Side-chain replacements in a minibinder against a minor capsid protein

This site on the minor capsid protein poses a problem of mixed chemistry. Its helices and a short strand present leucine, methionine and phenylalanine side chains among charged ones, so a binder must cover oily surface while leaving each charge access to water or a partner.

Target sequence: MTAINLAGGPQEFAEFKFGKRHRKLYFNDELNMKLADTRLSVGKHLHALDDQKKMTELDDKPVKEQRQFLNKLYKDLRGELSIFFDDQFGEGAGDDLYRLTNKSTERMAAAFFMVVKEYDELREQRDSYIDTYYKSRKATKKK

Starting 65-residue binder: SKYSKFGQILITVYADFVQEAIDFLKDIVENGDETDFFTDWSDEEINPFVDKLEKVRDYFLSLLN

Predicted complex (target, then binder):
Amino acid sequence: MTAINLAGGPQEFAEFKFGKRHRKLYFNDELNMKLADTRLSVGKHLHALDDQKKMTELDDKPVKEQRQFLNKLYKDLRGELSIFFDDQFGEGAGDDLYRLTNKSTERMAAAFFMVVKEYDELREQRDSYIDTYYKSRKATKKK
Amino acid sequence: SKYSKFGQILITVYADFVQEAIDFLKDIVENGDETDFFTDWSDEEINPFVDKLEKVRDYFLSLLN
Repeated sequence: MTAINLAGGPQEFAEFKFGKRHRKLYFNDELNMKLADTRLSVGKHLHALDDQKKMTELDDKPVKEQRQFLNKLYKDLRGELSIFFDDQFGEGAGDDLYRLTNKSTERMAAAFFMVVKEYDELREQRDSYIDTYYKSRKATKKK
Repeated sequence: SKYSKFGQILITVYADFVQEAIDFLKDIVENGDETDFFTDWSDEEINPFVDKLEKVRDYFLSLLN
């Protein structure tokens, strides 16, 4: 009986490097969960916008406190991205990436979302293959 | 607008965050990648990602209307 190949091989990976660090990141369940953890943590900061009571309260705060809120947002985002890069590229990787991007949290985030992009593209290819297979089976059975 | 004044500031910060990422990727396409992170990626791979980020930026800006 021929097995159905529903996805790319079990060794799907992408190579990433920066500075002296070089890693193959295998797109498996473990990496998927690590990406999800970081995406959820980053996403919680976007939910700050949804807290209308908090946003209205900040309208009445001095500029210094508003600035402190924004600084904390950047610090927390950098910390969450660093957790991912340290876990995947080794201790200190987040700090190294921050330095190499000229201390830009935005560019660290761009690097993280490129890892996400590679993962999502492999999933889209795998999902498209599975969807095409099921549509073909459904069309045959309906006739 | 649906958002308070600070909420609108925060939306602008999110849009600027995305714009900085867009500018970074465009600079890599034009001038090369000094971080080595994107060295193996071609313009054909980076540019569609820029397009997706531009849509995200535009989404945030649309929240100001």

All structures and outcomes here are computed from models of the interface; none is measured. Each step modifies the reference, meaning the best design so far, and its replacements are carried forward only if the variant becomes the new reference. Residues belong to the binder unless assigned to the target.

1. Problem: Can I order T35I/F37P without worrying about losing binding? Solution: Yes, predicted binding holds steady. Loop residue Phe37 lies against target Phe16, Phe18 and Ala111, whereas proline only grazes target Lys17. Ile35 loses threonine's faint contacts. These losses leave the unchanged outcome unexplained.

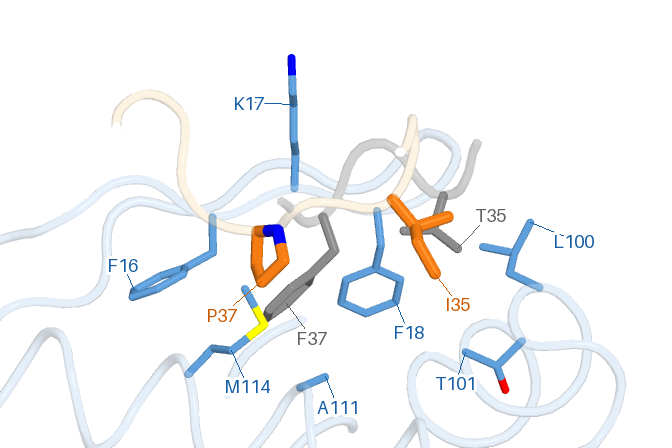
T35I/F37P, with old side chains gray, new ones orange and target residues, including Phe16, Phe18 and Ala111, blue. In every panel, a dashed line is a polar contact in that particular model; the text counts only contacts that most of the models share.

2. Problem: Rate E45K as positive, negative or null for affinity. Solution: Positive, by prediction. In helix 2, Glu45 only brushes target Lys117, while Lys45 forms salt bridges with target Glu118 and Glu121. Reversing the charge probably turns repulsion into attraction. This variant becomes the reference.

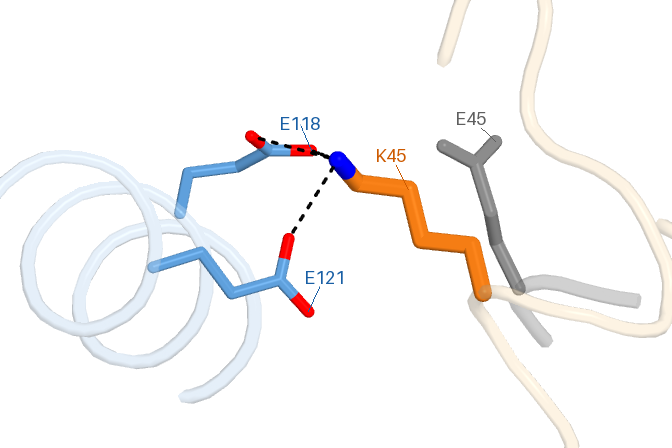
E45K beside target Glu118 and Glu121.

3. Problem: Determine whether binding rises after W41F. Solution: No, computed binding stays flat. Loop residue Trp41 touches target Met114, Lys117 and Glu118, hydrogen-bonding to the last. Phenylalanine still rests against target Met114 and Glu118, suggesting that the bond is dispensable. The reference keeps Trp41.

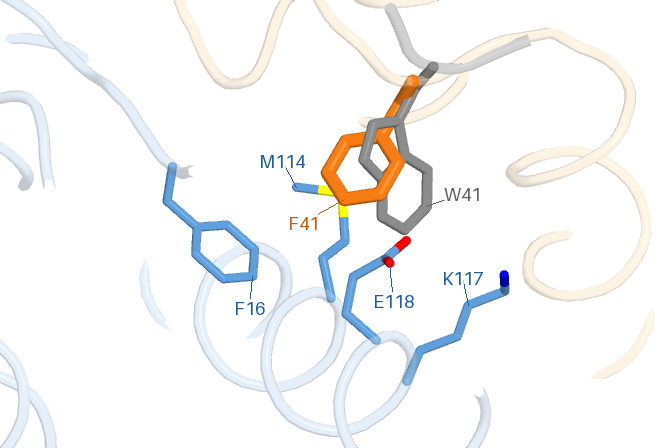
W41F with target Met114, Lys117 and Glu118.

4. Problem: Would you expect D36G/W41F to help this binder engage the target? Solution: Yes, it is predicted to help greatly. Gly36 gives up a backbone hydrogen bond to target Phe18, but Phe41 now reaches target Phe16, and Thr35 settles against target Leu100 and Thr101. Since W41F alone is neutral, glycine seems responsible, alone or together with Phe41, perhaps by letting the loop bend differently. Both replacements enter the reference.

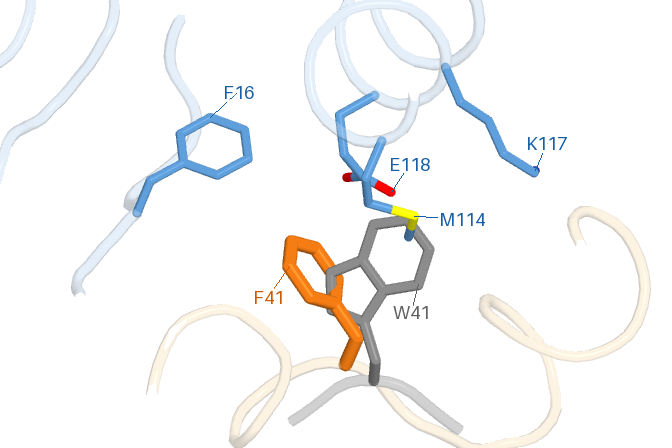
W41F, from D36G/W41F, with target Phe16, Met114 and Glu118.

5. Problem: Assess whether S4Y/F6L is likely to gain or lose affinity. Solution: A large loss is predicted. In the reference, Ser4 hydrogen-bonds to target Asp59 and the target Met55 backbone, while Phe6, early in helix 1, nestles among target Met55, Leu58, Phe69 and Leu70. The variant cannot be placed reliably, and neither replacement can be singled out.

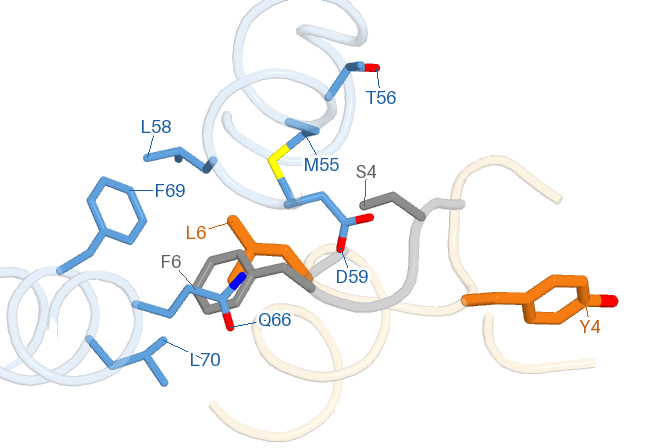
S4Y/F6L with target Met55, Asp59 and Phe69.

6. Problem: Can I order S4Q/L10W without risking binding? Solution: No, predicted binding drops sharply. Leu10 fits against target Ala48, Leu49 and Met55, close to where Ser4 bonds. Larger side chains may crowd this region, but the variant's position is too uncertain to tell.

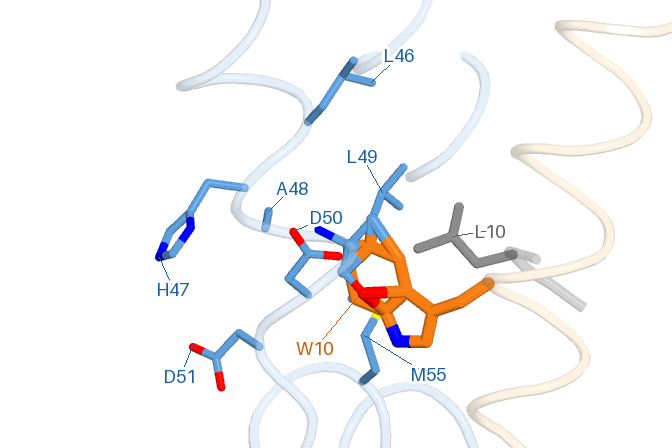
L10W with target Ala48, Leu49 and Met55.

7. Problem: Rate K52E as positive, negative or null for affinity. Solution: Null, by prediction. Lys52 in helix 2 has no lasting target contact, and Glu52 gains a salt bridge with target Lys117. The cost of shedding water may cancel the attraction. The reference stands.

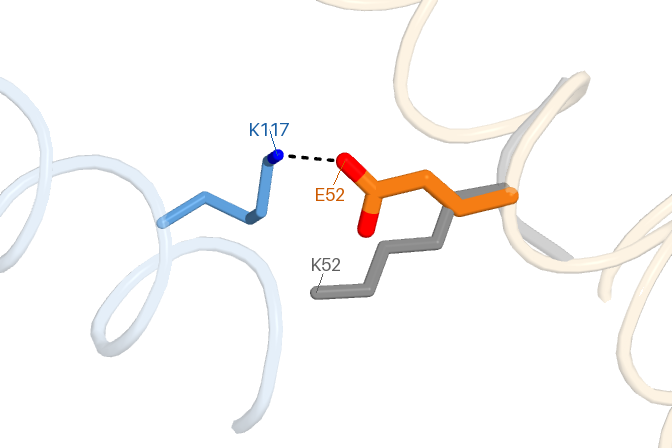
K52E beside target Lys117.

8. Problem: Determine whether binding rises after F41Y. Solution: No, computed binding falls. Tyrosine stays against target Met114 and Glu118 but loses target Phe16. Its added hydroxyl may suit this largely oily spot poorly.

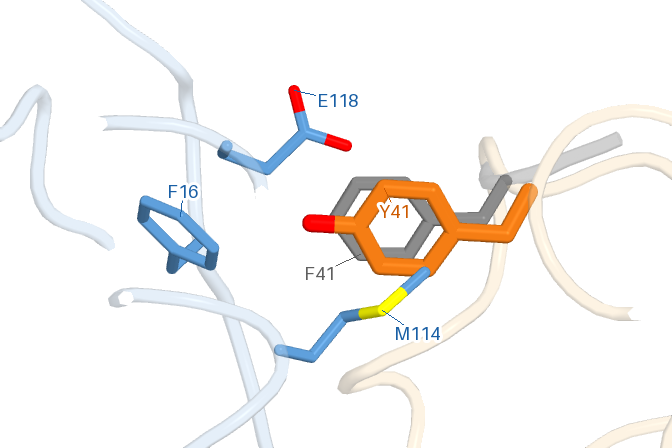
F41Y with target Phe16, Met114 and Glu118.

9. Problem: Would you expect T35Y/F49N to help engagement? Solution: No, it is expected to hinder it severely. Phe49 in helix 2 covers target Ala110, Phe113, Met114 and Lys117, and Thr35 meets target Leu100 and Thr101. No dependable arrangement emerges for the variant; the lost ring, a bulkier loop or both could be responsible.

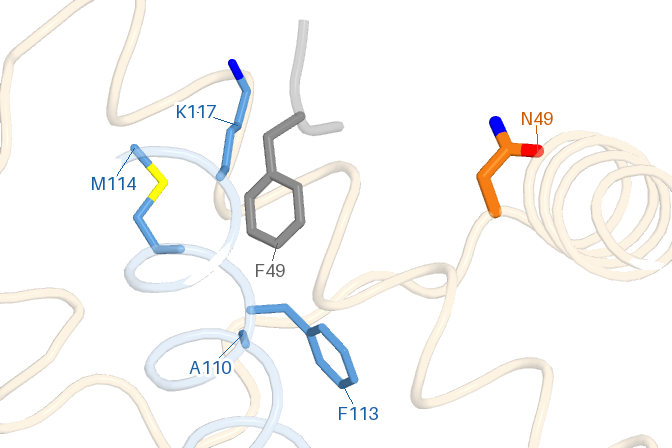
F49N laid onto the reference's pose, with target Phe113, Met114 and Lys117.

10. Problem: Assess whether F41H is likely to gain or lose affinity. Solution: It is predicted to lose affinity. Histidine keeps none of phenylalanine's steady contacts with target Phe16, Met114 and Glu118. As with tyrosine, a more polar ring seems less suitable.

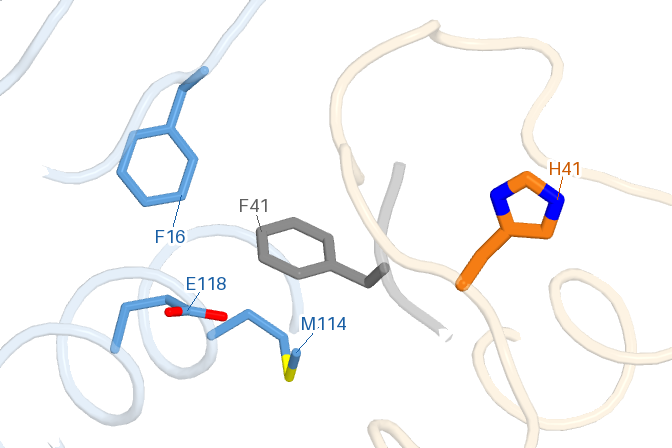
F41H with target Phe16, Met114 and Glu118.

11. Problem: Can I order F6H without worrying about losing binding? Solution: No, predicted binding drops steeply. Phe6 fills the hydrophobic pocket around target Leu58, Phe69 and Leu70, where histidine would probably bury unpartnered polar atoms. The modelled complex is too uncertain to confirm this.

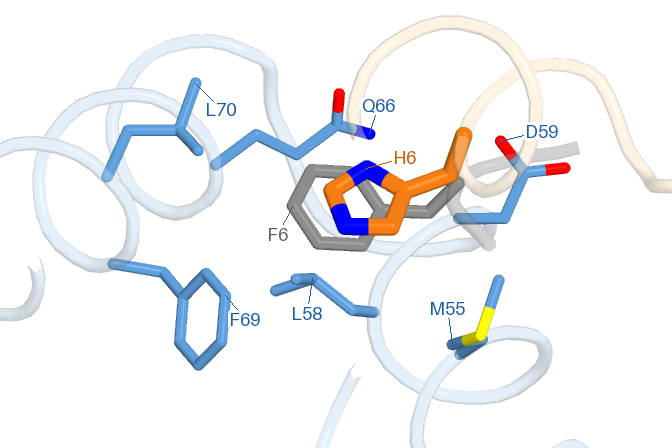
F6H with target Leu58, Phe69 and Leu70.

12. Problem: Rate E20G/F24V as positive, negative or null for affinity. Solution: Strongly negative, by prediction. Gly20 loses glutamate's salt bridge to target Arg107 and most contact with target Glu106. Val24 still reaches target Arg107 but no longer target Ala110. Both new residues also favor helices less, so either may unsettle helix 1.

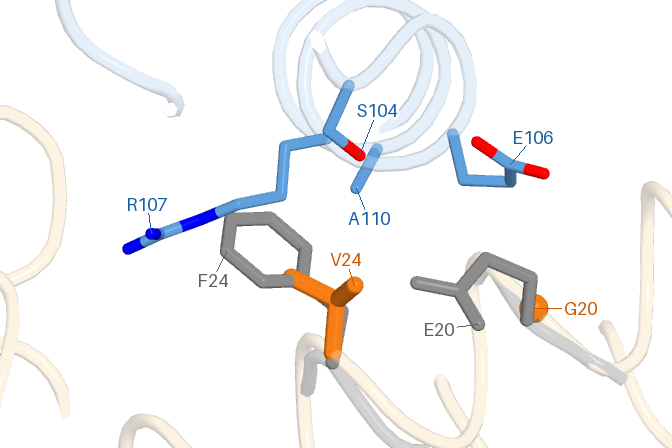
E20G/F24V with target Glu106, Arg107 and Ala110.

13. Problem: Determine whether binding rises after F6S. Solution: No, computed binding falls. Serine keeps touching target Leu58 but vacates most of the pocket. Its new hydrogen bonds to target Asp59 may explain why it fares less badly than histidine.

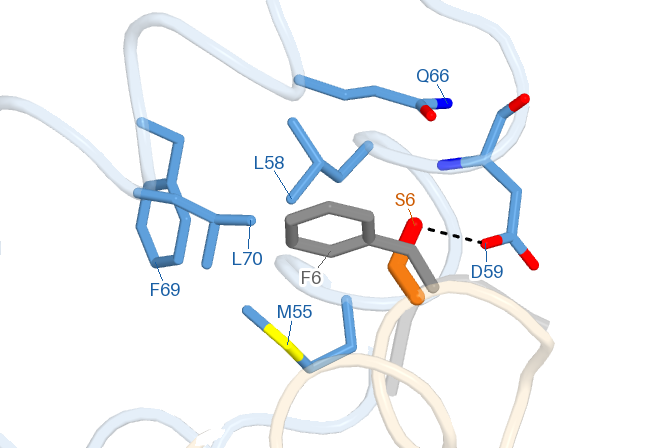
F6S with target Leu58, Asp59 and Phe69.

14. Problem: Would you expect Y3W/G36D to help engagement? Solution: No, it is predicted to hinder it greatly. Near the N-terminus, Trp3 keeps tyrosine's contact with target Leu49 and adds target Gln52. Asp36 gains a backbone hydrogen bond to target Gly19, while Phe37 and Phe38 lose target Met114 and Ala110, respectively. This fits a loop that prefers glycine, though Trp3 may contribute.

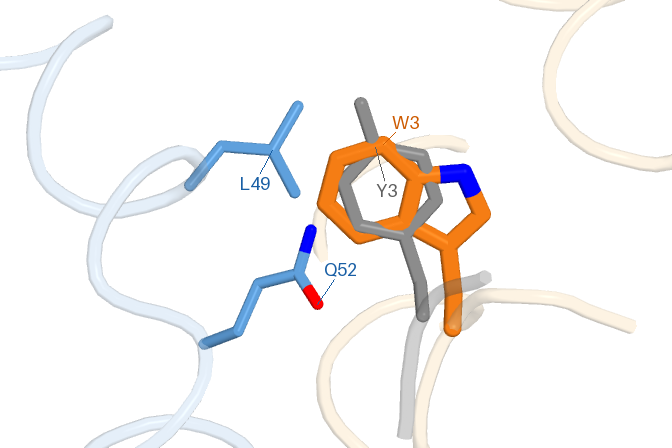
Y3W with target Leu49 and Gln52.

15. Problem: Assess whether F6I/F37L is likely to gain or lose affinity. Solution: A heavy loss is expected. One ring leaves the pocket at target Phe69, and the other leaves target Phe16, Phe18, Ala111 and Met114. The new contacts cannot be trusted. Earlier steps make position 6 the likelier cause, but this pair does not isolate it.

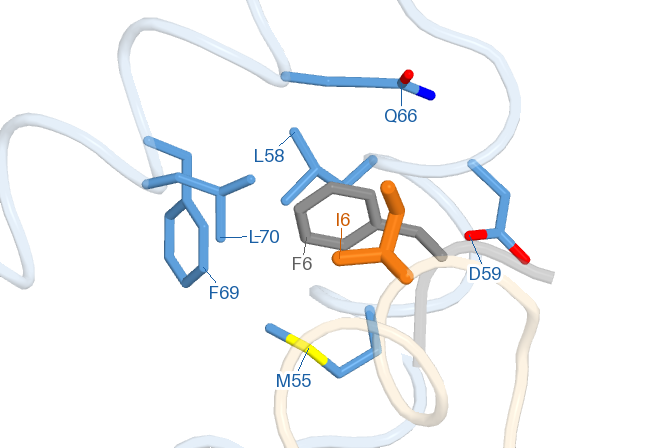
F6I with target Met55, Phe69 and Leu70.

16. Problem: Can I order I11Y/F17K without risking binding? Solution: No, predicted binding falls sharply. Along helix 1, Ile11 touches target Leu49, and Phe17 sits among target Tyr74, Leu77 and Ala109. Burying lysine there would plausibly be costly, but the variant finds no clear placement, and Tyr11 may also matter.

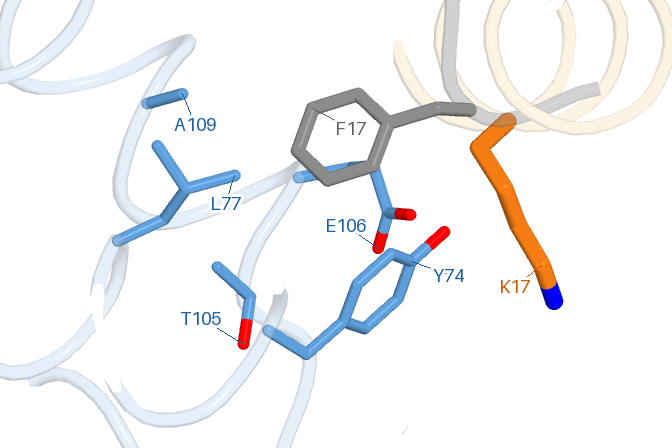
F17K with target Tyr74, Leu77 and Ala109.

17. Problem: Rate S4H/G36Q as positive, negative or null for affinity. Solution: The prediction is strongly negative. His4 loses serine's hydrogen bonds and only skims target Asp59. Gln36, like glycine, hardly meets target Lys17, yet Thr35 lets go of target Leu100 and Thr101. Either disturbance could account for the result.

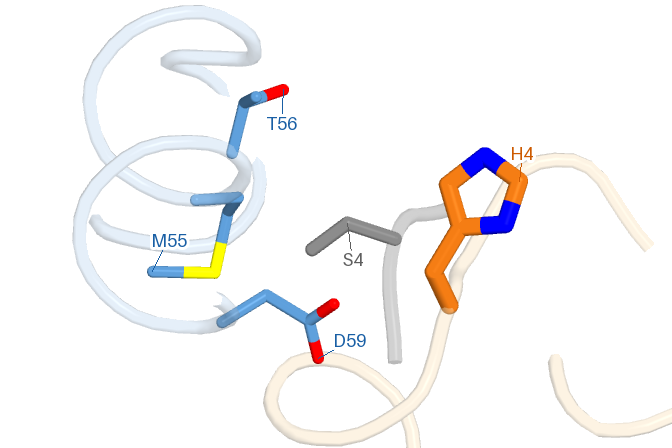
S4H with target Met55, Thr56 and Asp59.

18. Problem: Determine whether binding rises after K5Y/F49Y. Solution: No, computed binding falls a long way. Tyr5 preserves the backbone hydrogen bond to target Asp59, whereas Tyr49 loses target Ala110 and Phe113. A poorly accommodated hydroxyl at position 49 is plausible, although neither replacement is tested alone.

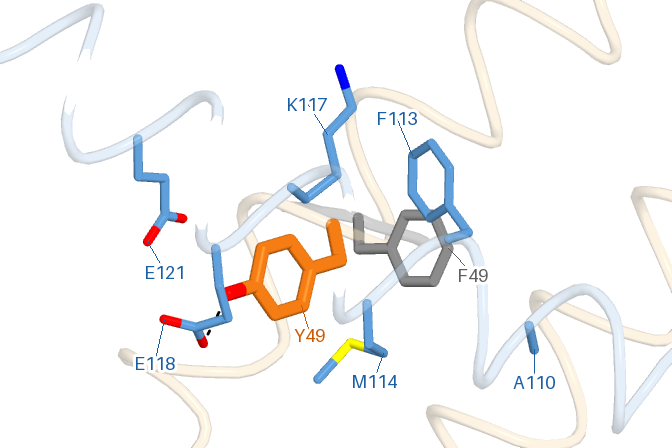
F49Y with target Ala110, Phe113 and Met114.

19. Problem: Would you expect D40A to help engagement? Solution: Yes, it is predicted to help. This loop position trades a salt bridge with target Lys17 for nonpolar contact with target Phe16. Nearby Phe37 gains target Phe85 and Phe89 while losing target Met114 and a backbone bond to target Lys17. Better hydrophobic burial may outweigh the losses. This variant becomes the reference.

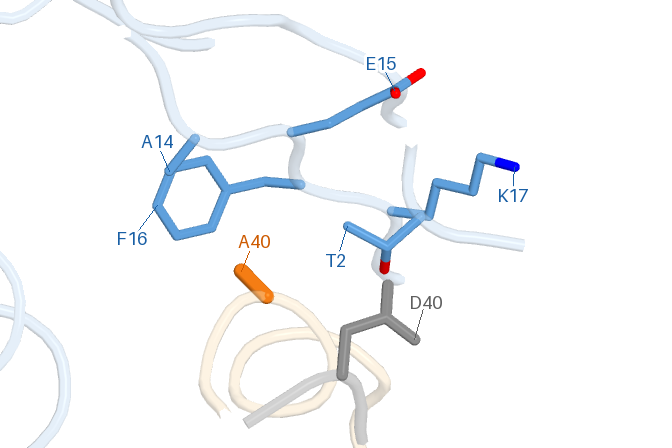
D40A with target Phe16 and Lys17.

The best design overall carries D36G/D40A/W41F/E45K. Its interface is modelled with confidence, and it is predicted to bind far better than the start.

Final sequence: SKYSKFGQILITVYADFVQEAIDFLKDIVENGDETGFFTAFSDEKINPFVDKLEKVRDYFLSLLN

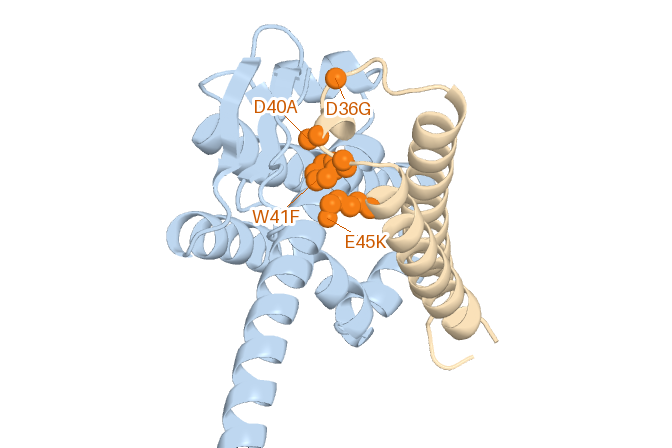
The final complex, with the target pale blue, the binder pale orange and side chains that differ from the start as orange spheres.

The predictions favor hydrophobic anchors on both binder helices. The clearest is Phe6, in the pocket around target Phe69. Leu10, Phe17, Phe24 and Phe49 also appear to carry the interface, supported by a small hydrogen-bonding Ser4 and an acidic Glu20, though that evidence comes from paired replacements. Position 45 is better with lysine than glutamate, facing target Glu118.

In the connecting loop, the predictions favor glycine at 36, alanine at 40 and a hydrophobic ring such as phenylalanine at 41. Phe37 makes broad contact in the final design, although an earlier variant tolerates its loss. The models argue against polar replacements at 6 and 41 and, less certainly, against polarity at 17 and 49 or extra bulk at 4 and 10. They give no reason to pursue every available salt bridge: the one at 52 adds nothing evident, and position 40 fares better with a nonpolar contact.